# An antibody Fv against a Marispirochaeta ferredoxin

The binder covered a surface of helices and loops on a ferredoxin from Marispirochaeta, where acidic side chains lay among small hydrophobic patches. All structures and outcomes described here were predicted by computation, and none was measured.

Target sequence: MRVTINKQQCVGCGLCEELLPEVFIMQNQKSRVKQEGLKKADKYEVLTIAEDCPAEAIIVSENADDES

Starting antibody Fv: VH: QVQLQESGPGLVEPSGTLSLTCAVSGGPMLPHHLWTWVRQTPGTGLEWIGEISYDGSTNYNPSLKSRVTISVDKSKNQFSLKLSSVIAADTAAYYCARRIGYYNTLMYWGQGTLVTVSS VL: DIQMTQSPSSLSASVGDRVSITCRASQNINSNINWYQQKPGKAPKLLINALGIRRSGVPSRVSGSGSGTDFTLTISSLQSEDFATYYCQQAYSLPLTFGQGTKVEIK

Computed backbone of the complex, before any changes:
Amino acid sequence: MRVTINKQQCVGCGLCEELLPEVFIMQNQKSRVKQEGLKKADKYEVLTIAEDCPAEAIIVSENADDES
Amino acid sequence: QVQLQESGPGLVEPSGTLSLTCAVSGGPMLPHHLWTWVRQTPGTGLEWIGEISYDGSTNYNPSLKSRVTISVDKSKNQFSLKLSSVIAADTAAYYCARRIGYYNTLMYWGQGTLVTVSS
Amino acid sequence: DIQMTQSPSSLSASVGDRVSITCRASQNINSNINWYQQKPGKAPKLLINALGIRRSGVPSRVSGSGSGTDFTLTISSLQSEDFATYYCQQAYSLPLTFGQGTKVEIK
């Protein structure tokens, strides 16, 4: 799972950090992804946080991990 | 992505109880989610019925509060609506939806189900 | 309860027309308004949220404006997929309340 932030769309609401601080941190009023936290995160929880972003600034791609 | 699907009887007799279930799939129920019922008639348009949080706290439209019960079953990933003492004016399409407690925006909706109150 | 008065109730327009739909709140709601599109047999679909943000997949020809009590949804050049019913919804306080809708029909 790859997660990126569209910083131009991000409105700095802080919801992602509040809900999942292991994966998201606010820096300079924009969300950033903590890659080490993302590796340990529950993927359905991350997807749900992305769905809940009011600016839709959290971009999740389903590129393959090694899932075999 | 979260998906919501309403189910329940499409026909209810006057003075009976309308009972619907919304099945939630494609994602978990989380504490910041508010699970919502909205109905729609040609005459009254869209009307917010109420909502329930993960922990069972509810908010109901004051116009319906005496007749409405919303409940959540976390083990089944479902929430439900009961509307008692129904009348013809309760005939509507009923939608379930998900919002977050931070914003009053209904981003995800079910497909809706028609319930008719008729003798 | 905050009442939302939406106008017009219906309009007829042609592809390429500019249309405007207005919504008036019974009290100041700042900018807390959502706009939805609904096609027959479908649930309402969010177009623009209360932060003024257009949902993904909503074309740039659809825009919202206004604050306080008077709000407008504008479609700058109508396309065939825009013939639908549009609703405003105040996001300021519970109970959530909707305008009565505006049906946009082909002329």
């Amino acid at each position: 799972m790859r997660v990126t932030i569209n910083k131009q769309q991000c409105v700095g609401c802080g919801l992602c950090e509040e809900l999942l601080p292991e994966v998201f941190i606010m820096q300079n009023q924009k969300s950033r992804v903590k890659q080490e936290g993302l590796k340990k995160a529950d993927k359905y929880e991350v997807l749900t946080i992305a769905e809940d972003c009011p600016a839709e600034a959290i971009i999740v791609s389903e590129n393959a991990d090694d899932e075999s | 992505q979260v998906q919501l699907q309403e189910s329940g009887p499409g026909l209810v007799e006057p003075s009976g109880t309308l009972s619907l279930t919304c099945a939630v799939s494609g994602g978990p129920m989380l504490p910041h989610h508010l699970w919502t019922w909205v109905r729609q008639t040609p005459g009254t348009g869209l009307e917010w019925i109420g909502e329930i949080s993960y922990d069972g706290s509810t908010n109901y439209n004051p116009s319906l509060k005496s007749r409405v019960t919303i409940s959540v079953d976390k083990s089944k990933n479902q929430f439900s609506l009961k509307l008692s003492s129904v009348i013809a004016a309760d005939t509507a399409a009923y939608y379930c939806a998900r919002r977050i407690g931070y914003y009053n925006t209904l981003m995800y909706w079910g497909q809706g189900t028609l319930v008719t109150v008729s003798s | 309860d905050i009442q939302m008065t939406q106008s017009p109730s219906s309009l007829s327009a042609s592809v390429g027309d500019r249309v405007s739909i207005t919504c008036r709140a019974s009290q100041n709601i700042n900018s807390n308004i959502n706009w939805y599109q609904q096609k027959p047999g479908k649930a309402p679909k969010l177009l623009i949220n209360a932060l003024g943000i257009r949902r993904s997949g909503v074309p740039s020809r659809v825009s919202g404006s206004g604050s306080g009590t008077d709000f407008t949804l504008t479609i700058s050049s109508l396309q065939s997929e825009d013939f639908a019913t549009y609703y405003c919804q105040q996001a300021y306080s519970l109970p959530l309340t909707f305008g009565q809708g505006t049906k946009v029909e082909i002329k």

Residues are numbered sequentially along each chain, without an antibody numbering scheme. Each trial altered the reference, meaning the best design so far, and was compared with it.

## Trial 1: heavy-chain L30Y

Heavy-chain L30, in CDR-H1, rested against target T48. With L30Y in place, the binder was predicted to match the reference, and the substitution was set aside. The tyrosine kept that contact, lay against target E45 and hydrogen-bonded to its backbone, without evident benefit.

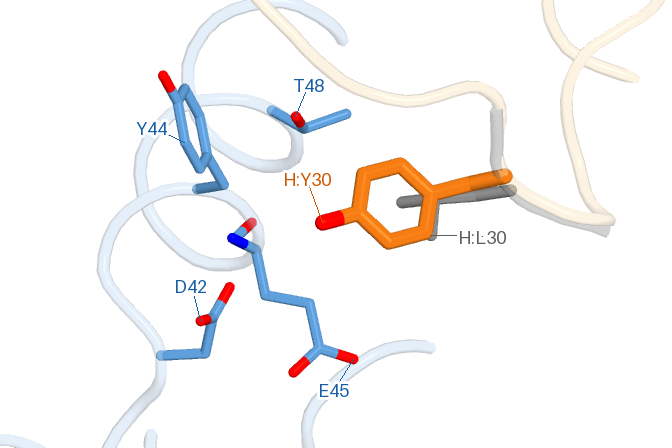
Heavy-chain L30Y beside target D42, Y44, E45 and T48, with the old side chain gray, the new one orange and target residues blue. These views use one predicted model apiece and draw its polar contacts as dashes; only those that persist from model to model count as bonds in the text.

## Trial 2: light-chain S56R

Light-chain S56, in CDR-L2, hydrogen-bonded through its backbone to target E56. Once it became arginine, binding was expected to stay level, so the reference stood. The arginine added contacts with E56, including a salt bridge, but light-chain R55 lost its own bridge there. One charge pair apparently replaced another.

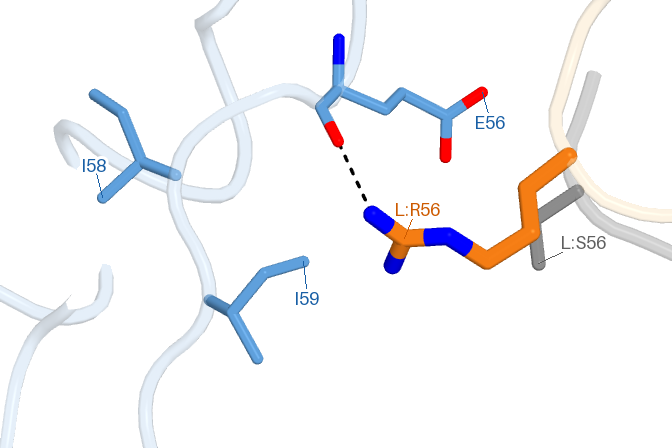
Light-chain S56R near target E56, I58 and I59.

## Trial 3: heavy-chain H33D and Y102H

Heavy-chain H33 hydrogen-bonded to target D52, and Y102, in CDR-H3, leaned on target L15. Given H33D and Y102H, the variant was expected to fall short of the reference. Its position on the target was uncertain. Repulsion between the new aspartate and D52 was plausible, but neither substitution was tested alone.

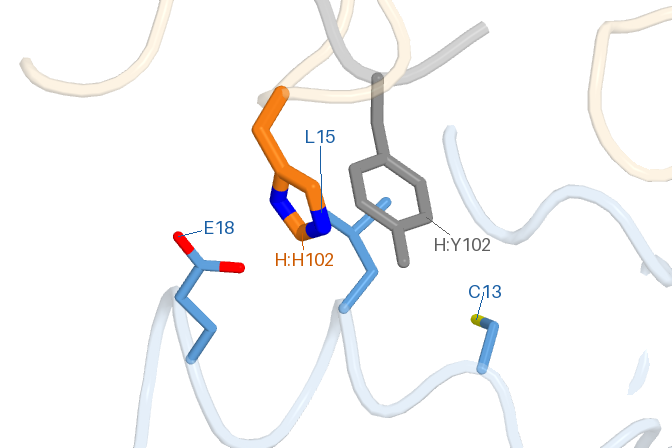
Heavy-chain Y102H near target C13, L15 and E18.

## Trial 4: heavy-chain H32M and R98H

Heavy-chain H32 touched target L19 and hydrogen-bonded to D52, while heavy-chain R98 formed salt bridges with target E51 and D52. The binder carrying H32M and R98H underperformed the reference in the prediction. No reliable arrangement emerged. Methionine is a poor hydrogen-bond partner and histidine is short and mostly neutral, so either could have deprived these acids of support.

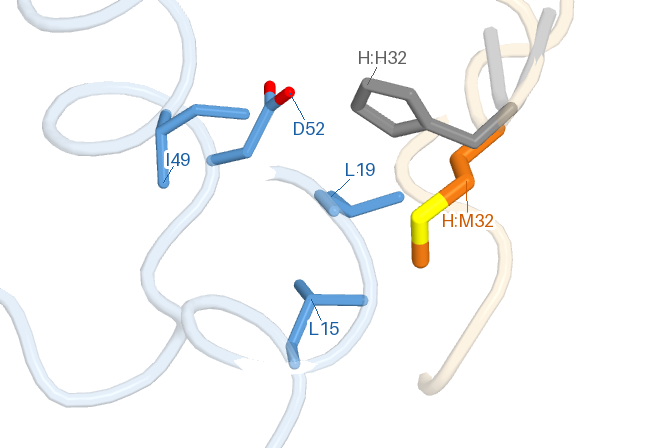
Heavy-chain H32M, laid onto the earlier design's pose, near target L15, L19, I49 and D52.

## Trial 5: light-chain R55H

Light-chain R55 lay against target E56 and formed a salt bridge with it. R55H was predicted to be indistinguishable from the reference and was not kept. The histidine hydrogen-bonded to E56, suggesting that a neutral polar partner sufficed.

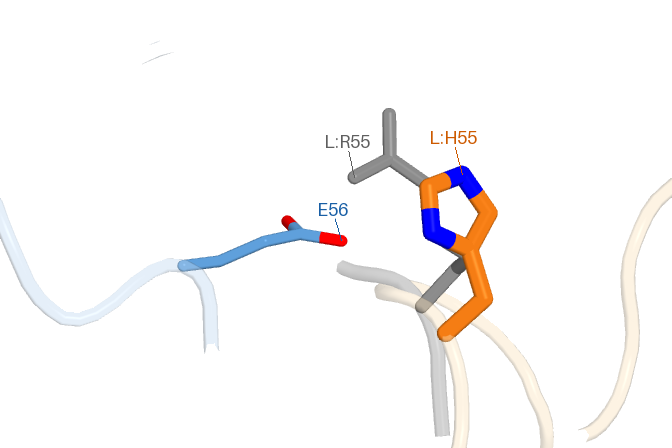
Light-chain R55H with target E56.

## Trial 6: heavy-chain H32M and I100R

H32M returned, again replacing the heavy-chain histidine that met target L19 and D52, now with I100R at a CDR-H3 residue that also touched D52. The variant probably bound less strongly, by prediction. It could not be placed reliably. H32M was a suspect, being common to this trial and trial 4, but was never isolated.

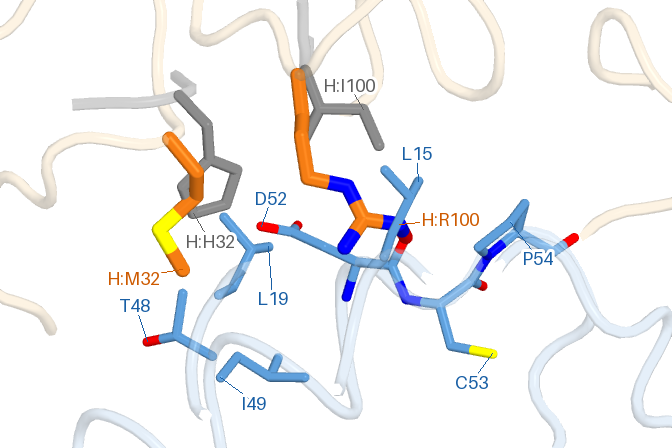
Heavy-chain I100R and H32M near target L15, L19, T48, I49, D52, C53 and P54.

## Trial 7: heavy-chain D55S

Heavy-chain D55, in CDR-H2, made no lasting contact with the target. With D55S in place, the binder was predicted to match the reference, which remained unchanged. The serine also stayed clear, so removing this charge seemed to matter little.

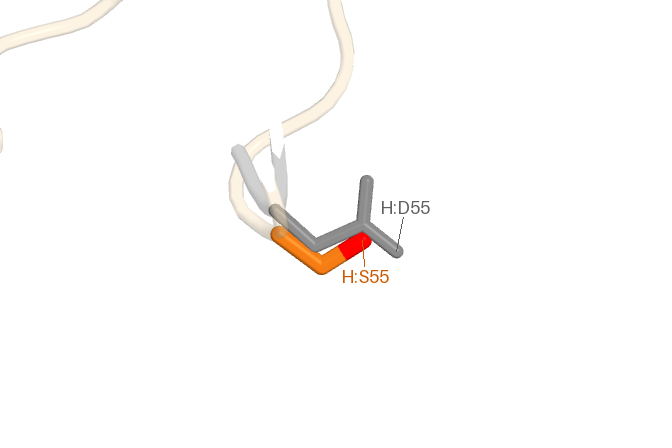
Heavy-chain D55S, with no target residue close enough to draw.

## Trial 8: heavy-chain L30Y and Y102R

Heavy-chain L30 and Y102 rested on target T48 and L15, respectively. Once L30Y and Y102R were combined, binding was expected to increase, and the variant became the reference. Y30 repeated its contacts from trial 1. R102 kept the contact with target L15, formed a salt bridge with E18 and hydrogen-bonded to the backbone of C13. Since L30Y alone had been neutral, the arginine probably supplied the gain, its aliphatic stem suiting the leucine and its charged tip the glutamate.

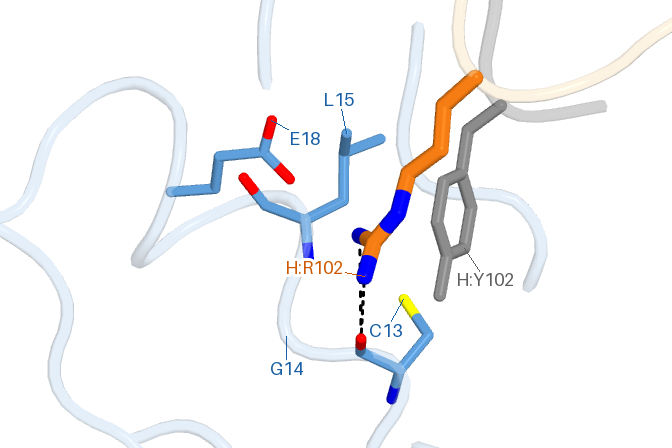
Heavy-chain Y102R near target C13, G14, L15 and E18.

## Trial 9: heavy-chain R102Y and Y103G

Heavy-chain R102 engaged target C13, L15 and E18, and its neighbor Y103 lay on target P54. Given R102Y and Y103G, the variant was expected to bind less well than the reference. The restored tyrosine settled against C13 and P54, while the glycine made no lasting contact. Losing the salt bridge, the ring at 103 or both could have explained the decline.

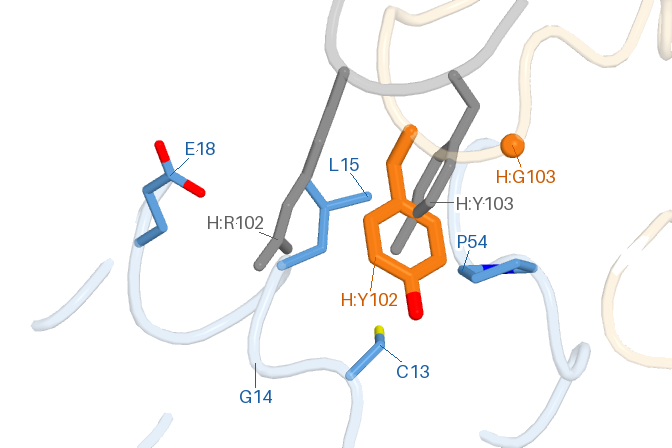
Heavy-chain R102Y and Y103G near target C13, G14, L15, E18 and P54.

## Trial 10: heavy-chain G101Y

Heavy-chain G101, in CDR-H3, had no steady partner on the target. The binder carrying G101Y was predicted to outperform the reference and replaced it. The tyrosine hydrogen-bonded to target E18, already paired with heavy-chain R102. The gain probably came from giving this carboxylate another donor without giving up an existing side chain.

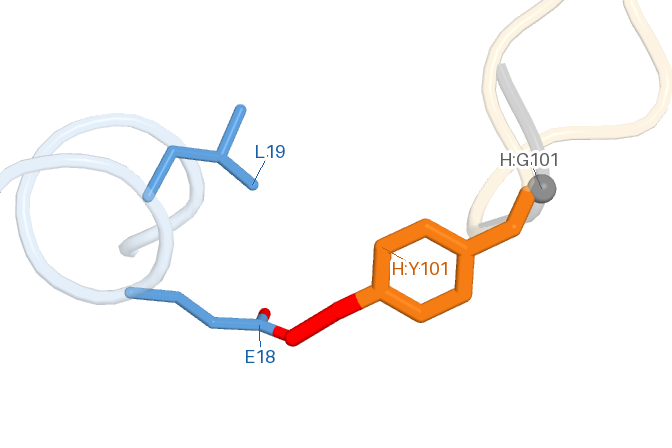
Heavy-chain G101Y near target E18 and L19.

## Trial 11: heavy-chain Y30N and I100H

Heavy-chain Y30 engaged target E45 and T48, and I100 now sat against target L15 as well as D52. Y30N with I100H was predicted to bind far more loosely than the reference. The asparagine only grazed T48, while the histidine kept the isoleucine's partners. Despite some new packing nearby, heavy-chain H32 and R102 lost their hydrogen bonds to target D52 and C13, and light-chain R55 slipped from its packing on target E56. The disturbance thus appeared to spread beyond the substituted sites.

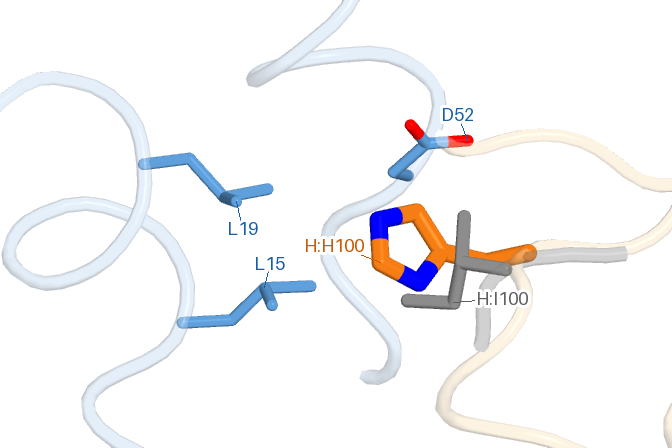
Heavy-chain I100H near target L15, L19 and D52.

## Trial 12: heavy-chain Y108I and light-chain S56A

Heavy-chain Y108 lay against target E51 and hydrogen-bonded to its backbone, while light-chain S56 held target E56 through its own backbone. The Y108I and S56A variant probably bound less strongly, according to the prediction. The alanine preserved the backbone bond, whereas the isoleucine lost hold of E51, making Y108I the likelier, though unproven, cause.

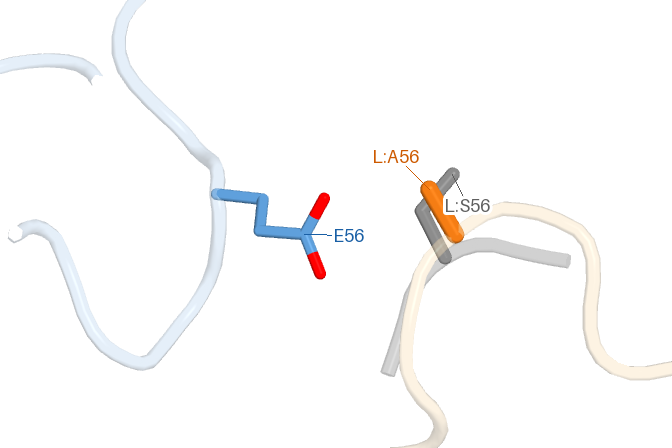
Light-chain S56A with target E56.

## Trial 13: heavy-chain Y103T

Heavy-chain Y103 lay on target P54. With Y103T in place, the binder was predicted to underperform the reference by a wide margin. The threonine scarcely reached P54. Aromatic rings stack well on proline, and that contact appeared important. The milder decline with glycine in trial 9 fitted this reading, since a tyrosine at 102 had then covered P54.

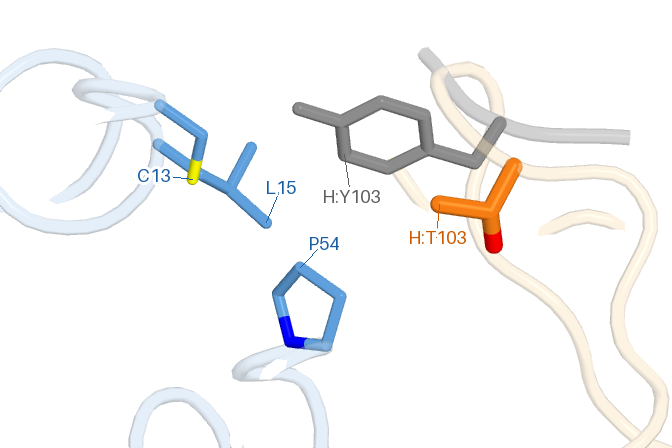
Heavy-chain Y103T near target C13, L15 and P54.

## Trial 14: heavy-chain L106P and light-chain S56N

Heavy-chain L106, in CDR-H3, made no lasting target contact, and light-chain S56 had its backbone bond to target E56. Once L106P and S56N were introduced, binding was expected to increase, and both passed into the reference. The asparagine kept the backbone bond, nestled against E56 and hydrogen-bonded to target Q9. The proline stayed off the target but may have stiffened its loop, so the credit could not be assigned.

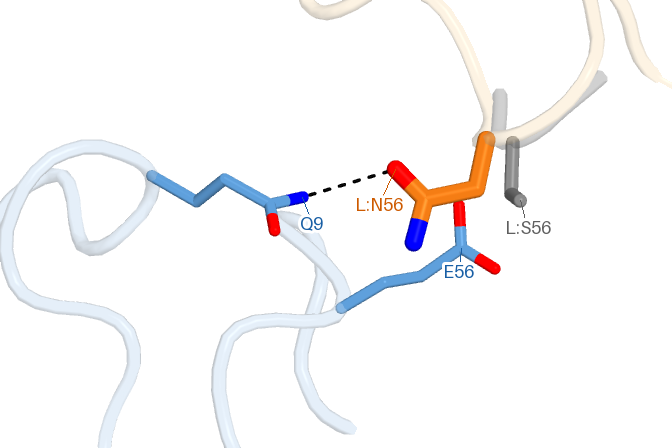
Light-chain S56N with target Q9 and E56.

## Trial 15: heavy-chain I100W and R102M

Heavy-chain I100 touched target L15 and D52, and R102 engaged target C13, L15 and E18. Given I100W and R102M, the variant was expected to fall far short of the reference. No dependable binding geometry was found. Methionine could not form the salt bridge, and tryptophan may have crowded the interface.

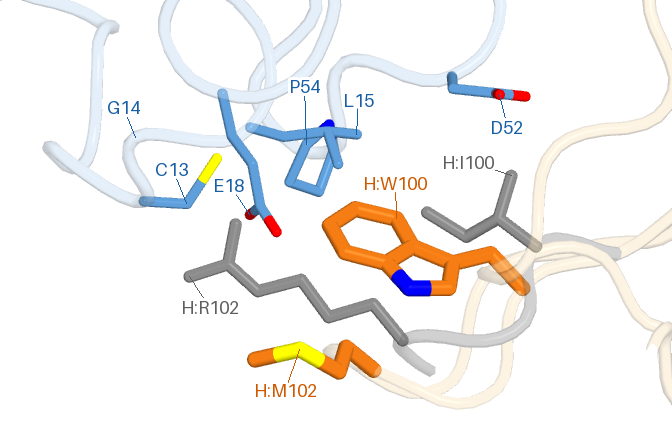
Heavy-chain I100W and R102M near target C13, G14, L15, E18, D52 and P54.

## Trial 16: heavy-chain Y30I and R102T

Heavy-chain Y30 now hydrogen-bonded to target D42 besides engaging E45 and T48, while R102 still held target C13, L15 and E18. The binder carrying Y30I and R102T was predicted to bind far less well than the reference. The isoleucine retained only T48, and the threonine merely brushed L15 and E18. Because leucine had once served as well as tyrosine at 30, losing the arginine was probably the greater cost.

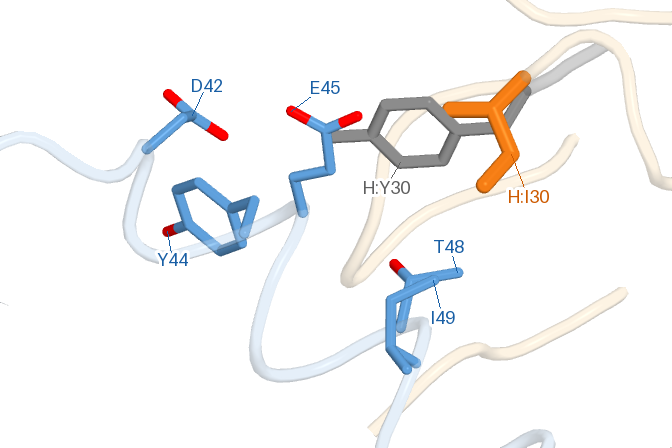
Heavy-chain Y30I near target D42, Y44, E45, T48 and I49.

## Trial 17: heavy-chain Y30G and I100Y

Heavy-chain Y30 met target D42, E45 and T48, and I100 met target L15 and D52. Y30G with I100Y was predicted to bind more loosely than the reference. The glycine lost contact, while the new tyrosine extended to target L19 and light-chain N56 gained a bond to the backbone of target E56. As in trial 11, heavy-chain H32 and R102 lost their hydrogen bonds to target D52 and C13, suggesting that a ring at 100 displaced its neighbors, although position 30 changed both times.

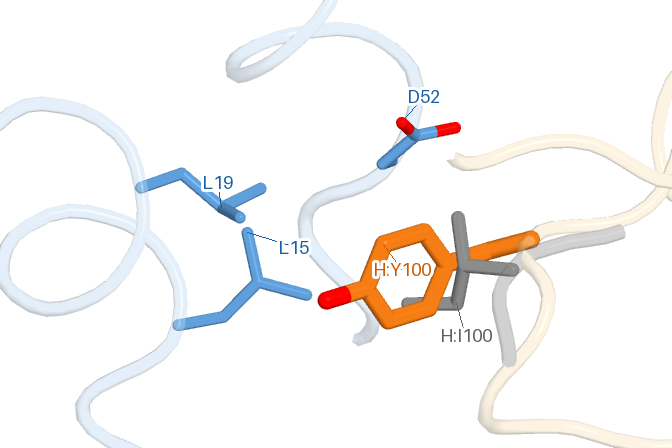
Heavy-chain I100Y near target L15, L19 and D52.

## What the predictions favored

The best design came from trial 14 and carried heavy-chain L30Y, G101Y, Y102R and L106P with light-chain S56N. It was predicted to bind far better than the starting design, with moderate confidence in its modelled interface.

Final design: VH: QVQLQESGPGLVEPSGTLSLTCAVSGGPMYPHHLWTWVRQTPGTGLEWIGEISYDGSTNYNPSLKSRVTISVDKSKNQFSLKLSSVIAADTAAYYCARRIYRYNTPMYWGQGTLVTVSS VL: DIQMTQSPSSLSASVGDRVSITCRASQNINSNINWYQQKPGKAPKLLINALGIRRNGVPSRVSGSGSGTDFTLTISSLQSEDFATYYCQQAYSLPLTFGQGTKVEIK

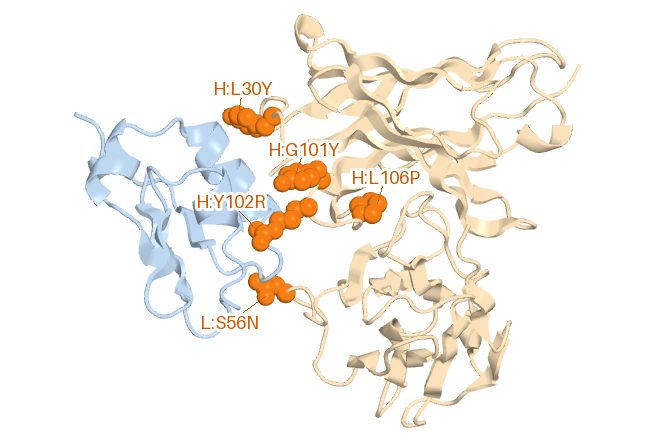
The final complex, with the target pale blue, the binder pale orange and side chains that differ from the start as orange spheres.

The predictions favored hydrogen-bond donors and positive charge directed at the target's acids, alongside close packing on its hydrophobic patches. The clearest evidence lay in CDR-H3, with heavy-chain tyrosine at 101 and arginine at 102 for target E18, and an aromatic ring at 103 over target P54. Paired substitutions also supported keeping heavy-chain H32, H33, R98 and Y108 around target E51 and D52, and a compact hydrophobic residue at heavy-chain 100 against target L15.

The edges appeared more tolerant. Heavy-chain 30 accepted leucine or tyrosine, and light-chain 55 arginine or histidine, while asparagine at light-chain 56 and proline at heavy-chain 106 were favored as a pair. A second arginine beside target E56 brought no predicted gain. The predictions argued against shortening heavy-chain 102 or 103 and, less directly, against rings or arginine at heavy-chain 100 and against removing donors or adding an acid near target D52.